# Side-chain swaps in a minibinder against a Ramlibacter protein

The target is a transcriptional regulators-like protein from Ramlibacter.

Target sequence: MAKVPSKALQVLAANLERLIAEHKELNSQPKLAAAAKIDQKTVYRIVTKQNEPSTDKLEKLAKALGVQTWQLLVPGLKPGALPELAVKETSEV

Starting binder: MIILDEDNFTVVIARLILEMFEEAFIRLVNSGDVEDLYRKKDELYAVIRLIRRIIRRRRRRGRDSRRYERLYRRFRRQYNRFRRVLRLF

Predicted starting complex, target first:
């Protein structure tokens, strides 16, 4: 009867815990919540896999943590793990 | 240091990421947020290049890449939607 968290939520929660634990400044859920301008209880519910965040909340969390939003959904994300794949596309026909 | 483990970037995760970009596109178009539209377009391009690398790696190893190839085409279509809208601004 208990609802199983989605794969995305499981990955997100794990990534958030890791990023918070290793962050020099935003090293607690209240600090992350304040920086992201998200209610503290909402952050708690996301990290404890009780709530699926909206896309808007994902964007705010990523911005506060200095990562791209899609990176929060990649298992095993570490601080400063940015892909060297962002290349400006110069032409389209 | 680049720490993105490509083996953890599964088809399921890629599909969820595509859905995120699709939702963001609608929201950003509706709000007229041109700066964030450009930013999301560039982020999407990074994911497209990652998927292409995964496809090439799987082909070299004789592994099935067809599910990633189908997702790649969906990602490209979404990327083109961003570009089309941005040309209107």

All structures and binding effects here are computed, not measured, and may be mistaken.

## 1. I17L/E43V

Binder I17, in helix 1, rests against target W70 and L73, while E43, in helix 2, meets target Q68. The variant is predicted to bind far less strongly than the starting design, which remains the incumbent. No reliable complex emerges. Altered branching at 17 or lost charge at 43 could be responsible.

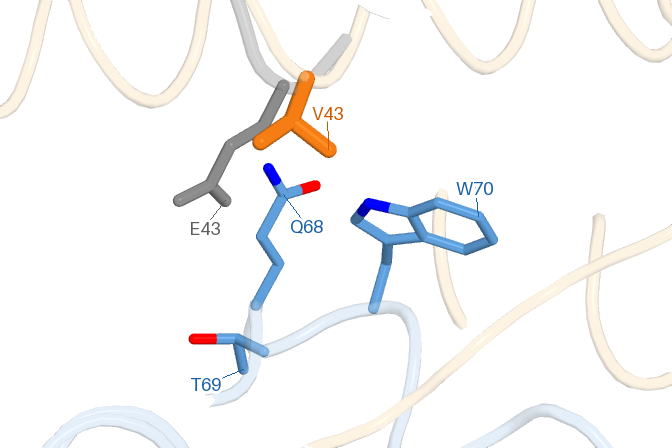
E43V overlaid on the earlier pose near Q68, T69 and W70, with the old side chain gray, the new orange and target residues blue. Each close-up shows one of several predicted models, with close polar atoms joined by dashes; the description keeps to bonds found in a majority of the models.

## 2. L16G/F21A

In helix 1, binder L16 contacts target A8, and F21 contacts target W70. Swapped into the incumbent, the pair severely impairs predicted binding and is dropped. The docking becomes uncertain, plausibly because both swaps remove hydrophobic surface and glycine also destabilizes helices.

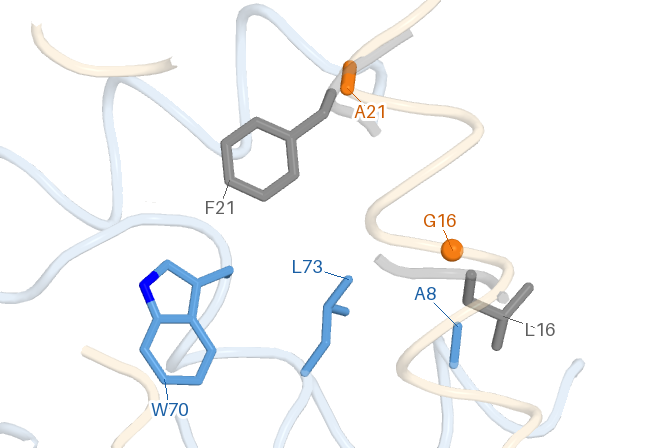
L16G/F21A overlaid on the earlier pose beside target A8, W70 and L73.

## 3. E23L/R76M

Binder E23 hydrogen-bonds to target T55, whereas R76, in helix 3, has no lasting contact. The pair is best called roughly neutral for predicted binding, and is not kept. The binder shifts, L23 only grazes T55 and M76 stays clear, suggesting that the hydrogen bond is dispensable.

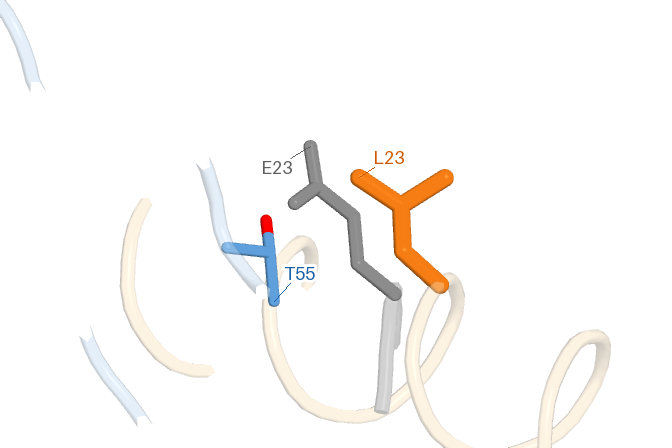
E23L beside target T55.

## 4. I17D/R76N

These swaps replace binder I17, which lies against target W70 and L73, and the noncontacting R76. The computed verdict is strongly destabilizing for binding, so the incumbent stands. No dependable pose is found. Aspartate is the likelier culprit, since burying a charge against hydrophobic residues is costly.

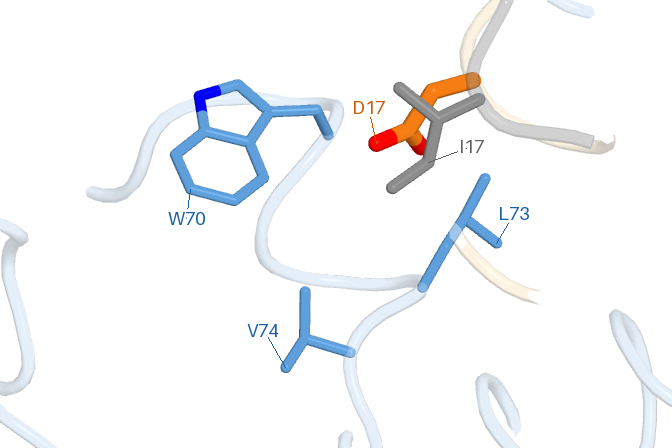
I17D overlaid on the earlier pose near target W70, L73 and V74.

## 5. E43L/R76Y

Binder E43 leans on target Q68, and R76 lies outside the interface. This variant is expected to bind less strongly than the incumbent and is discarded. Its placement is unresolved. Position 43 may suit a polar side chain, although the tyrosine's effect cannot be separated.

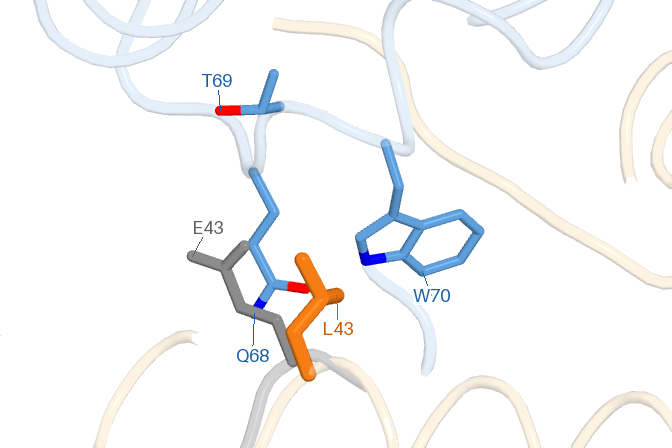
E43L overlaid on the earlier pose near target Q68, T69 and W70.

## 6. V47M/Y79K

Binder V47, in helix 2, touches target W70, while Y79, in helix 3, makes no stable contact. Introducing the swaps impairs modelled binding, and neither is retained. No clear binding geometry results. Methionine may crowd W70, or losing the tyrosine may disturb the binder's fold.

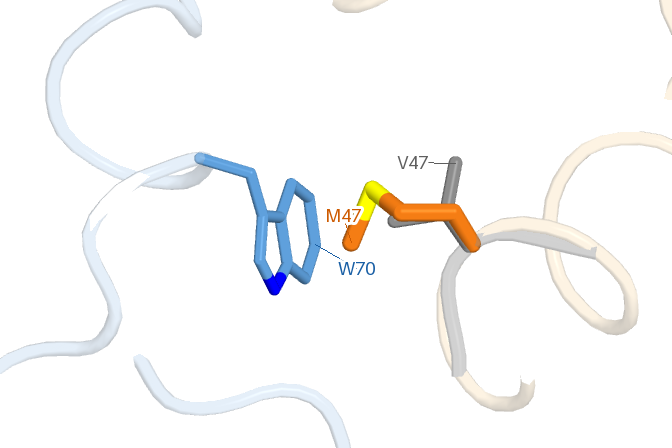
V47M overlaid on the earlier pose beside target W70.

## 7. N8E/R76N

Binder loop residue N8 sits against target P75, and R76 is away from the target. The pair ranks as about neutral for predicted binding, leaving the incumbent in place. E8 keeps the proline contact and N76 makes none. Tolerance of R76N here further implicates I17D in variant 4.

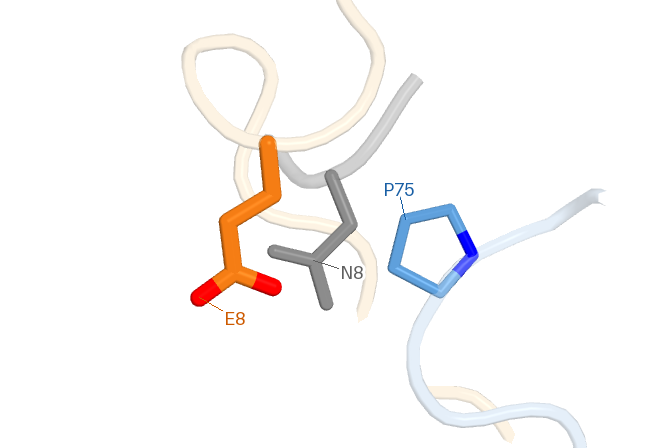
N8E beside target P75, with the old binder overlaid on the new pose.

## 8. I2Y/M20I

Binder I2, in the N-terminal loop, skims target P83, and M20, in helix 1, contacts target T69 and W70. The prediction is stabilizing for binding, and this variant becomes the incumbent. Y2 lies against target L77, A81 and P83, while I20 retains only T69. As the binder moves, its N8 reaches target K7 and its K40 loses a salt bridge to target E59. The broad aromatic ring may explain the gain, but neither swap is isolated.

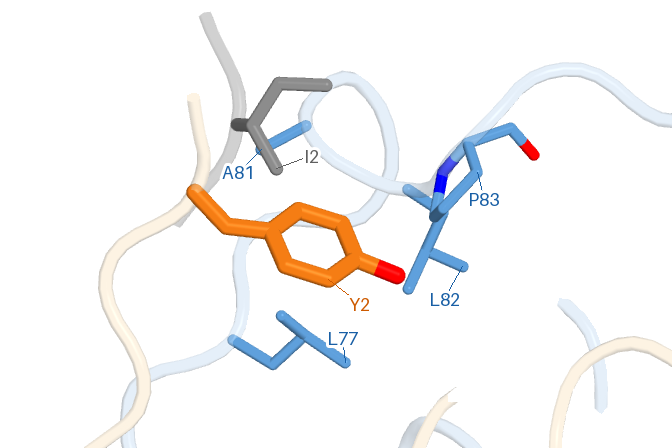
I2Y among target L77, A81, L82 and P83, with the old binder overlaid on the new pose.

## 9. L4M/L28F

Binder loop residue L4 brushes target V74 and P75, while L28, in helix 1, has no persistent contact. The variant is predicted to bind more strongly than the incumbent and replaces it. M4 settles against V74, and F28 stays off the target. In the adjusted pose, binder I20 regains target W70, binder R27 leans on target E59 and K40's salt bridge returns, though Y2 leaves target A81. Flexible methionine may fit better, or phenylalanine may act indirectly.

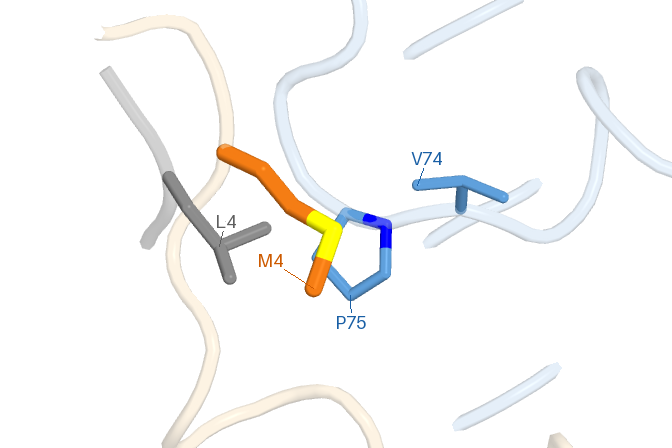
L4M beside target V74 and P75.

## 10. M4F/I20V/E43A

Binder M4 contacts target V74, I20 meets target T69 and W70, and E43 meets target Q68 and W70. Together the swaps sharply impair computed binding and are set aside. No trustworthy arrangement appears. Shorter side chains at 20 and 43 could leave W70 poorly covered, and the rigid phenylalanine might fit badly.

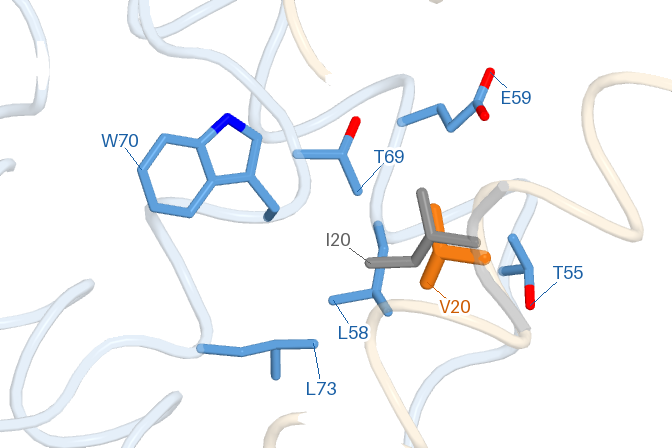
I20V near target T55, L58, E59, T69, W70 and L73.

## 11. I3V/I13K/L16Q

Binder loop residue I3 grazes target G76. In helix 1, I13 rests on target A8 and L73, which L16 touches only lightly. The combination is a heavy loser for predicted binding and goes no further. The complex is poorly defined, perhaps because lysine and glutamine bring polar groups onto a hydrophobic patch.

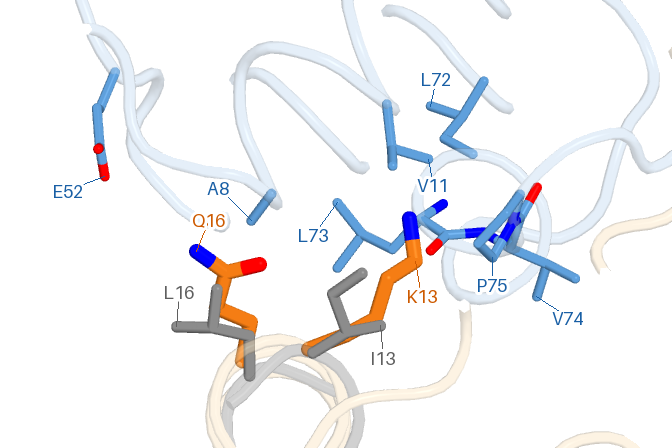
I13K/L16Q overlaid on the earlier pose near target A8, V11, E52, L72, L73, V74 and P75.

## 12. N8E/V12D/D64S

Binder N8 now hydrogen-bonds to target K7 and touches P75. Neither V12, in helix 1, nor loop residue D64 has a regular contact. The computed verdict is stabilizing for binding, and all three swaps enter the incumbent. The pose changes, E8 retains only P75, and D12 and S64 remain off the target. These contacts do not explain the gain, and N8E was previously part of a neutral variant.

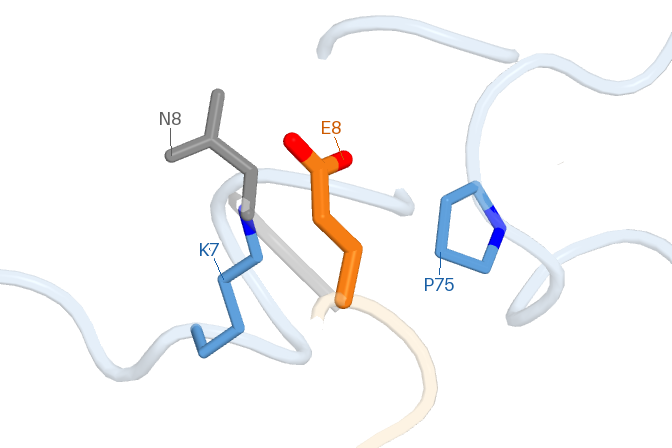
N8E beside target K7 and P75.

## 13. I13Y/R49K

Binder I13 contacts target A8 and L73, and R49, in helix 2, forms a salt bridge with target E89. The variant is expected to bind much less strongly, so the incumbent is unchanged. Y13 reaches target K7, A8, V11 and P75 but leaves L73, while K49 loses E89. The displaced binder also gives up contacts from M4 to target P75, I20 to target W70 and R27 to target E59. The ring's wider reach may come at the expense of the overall fit.

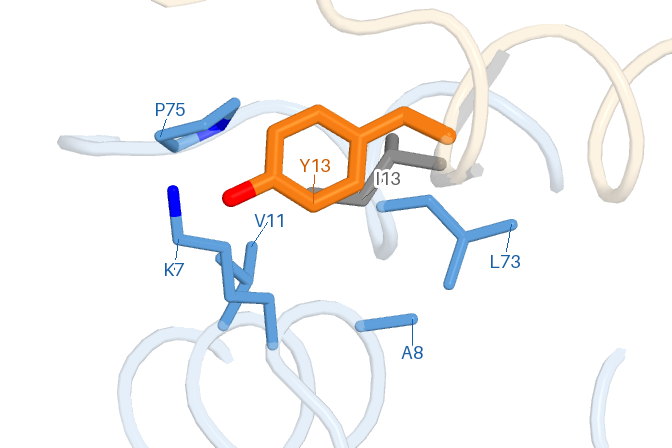
I13Y among target K7, A8, V11, L73 and P75.

## 14. I13M/E19Y/V47L

Binder I13 sits on target A8 and L73, E19 in helix 1 skims target T55, and V47 meets target W70. Placed in the incumbent, the swaps greatly impair predicted binding and are rejected. M13 moves to target V11 and P75, while Y19 and L47 keep their predecessors' partners. Binder E43 gains a hydrogen bond to W70 involving the backbone, but M4 loses P75 and I20 loses W70. Longer side chains at 13 or 47 may push the binder out of register.

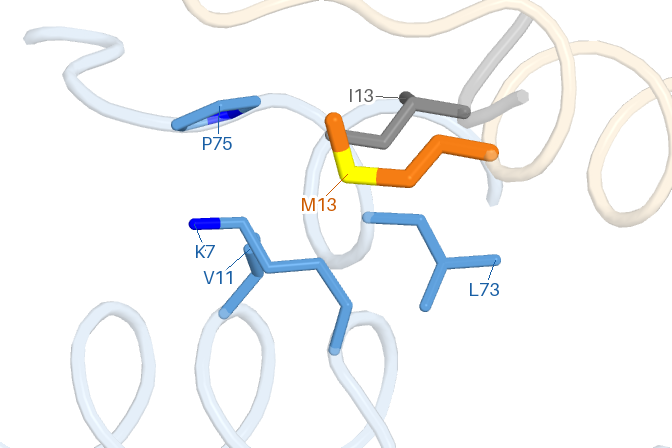
I13M near target K7, V11, L73 and P75, with the old binder overlaid on the new pose.

## 15. F21M/E43H

Binder F21 and E43 both contact target W70, and E43 also meets Q68. The pair counts as a major loser for modelled binding and is not adopted. M21 loses contact, and H43 merely brushes target Q68 and L85. In the altered pose, binder M1 reaches target E84, and Y2 touches target A81 and forms a main-chain hydrogen bond with L82. However, binder M4 and E8 leave P75, and I13 leaves A8. The terminal gains apparently cannot offset these losses and the uncovering of W70.

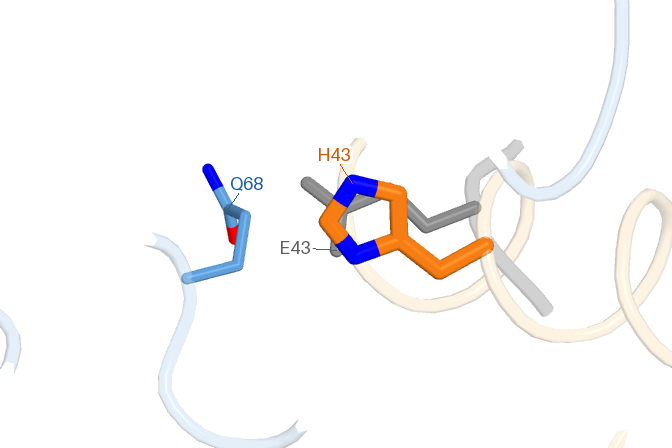
E43H beside target Q68, with the old binder overlaid on the new pose.

## 16. L16Y/R53K

Binder L16 lightly touches target A8 and L73, and R53, in helix 2, grazes target E89. The predicted effect on binding is about neutral, and the incumbent stays. Y16 contacts target A8, E52, L58 and L73 and hydrogen-bonds to the backbone of P53. Binder I20 shifts onto target L58, while K53 loses contact. There appears to be room for a ring at 16, but the added contacts bring no net predicted gain.

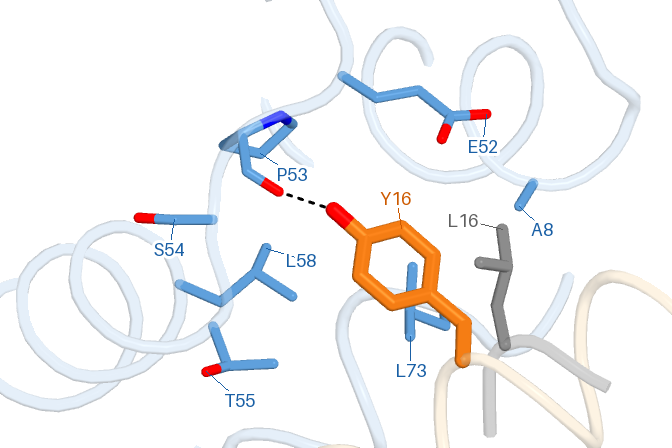
L16Y among target A8, E52, P53, S54, T55, L58 and L73.

## What the predictions favor

The best design is variant 12, carrying I2Y/L4M/N8E/V12D/M20I/L28F/D64S. It is predicted to bind far better than the start, through a confidently modelled interface.

Final binder: MYIMDEDEFTVDIARLILEIFEEAFIRFVNSGDVEDLYRKKDELYAVIRLIRRIIRRRRRRGRSSRRYERLYRRFRRQYNRFRRVLRLF

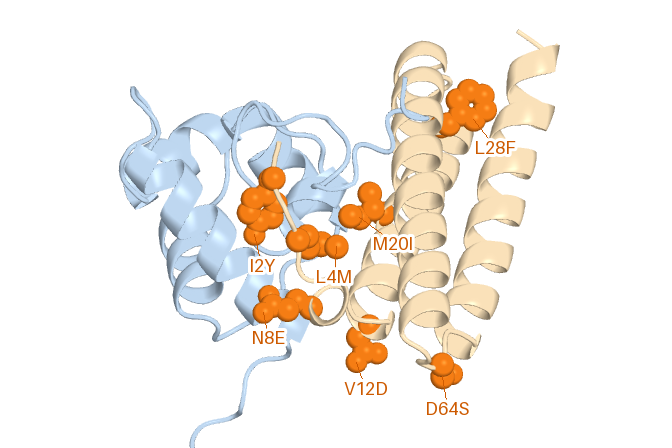
The final complex, with the target pale blue, the binder pale orange and side chains that differ from the start as orange spheres.

The predictions favor a closely fitted hydrophobic face around target W70, L73 and A8, supplied by binder isoleucines at 13, 17 and 20, phenylalanine at 21 and valine at 47. Along the target's loop, they favor an aromatic at binder position 2, finally against K78, and methionine at 4, against V74 and P75. Around this core, binder R27 and K40 pair with target E59, K40 hydrogen-bonds to target T69, R49 pairs with target E89, and E43 lies against target Q68 and W70. Binder positions 8, 23 and 76 appear more permissive.

Because the swaps came in groups, the cautions are inferences. The predictions argue against charge at binder positions 13 and 17, larger residues at 13 and 47, smaller ones at 16, 20 and 21, and replacing E43. Above all, they disfavor new contacts that come at the cost of the fit around target W70 and L73.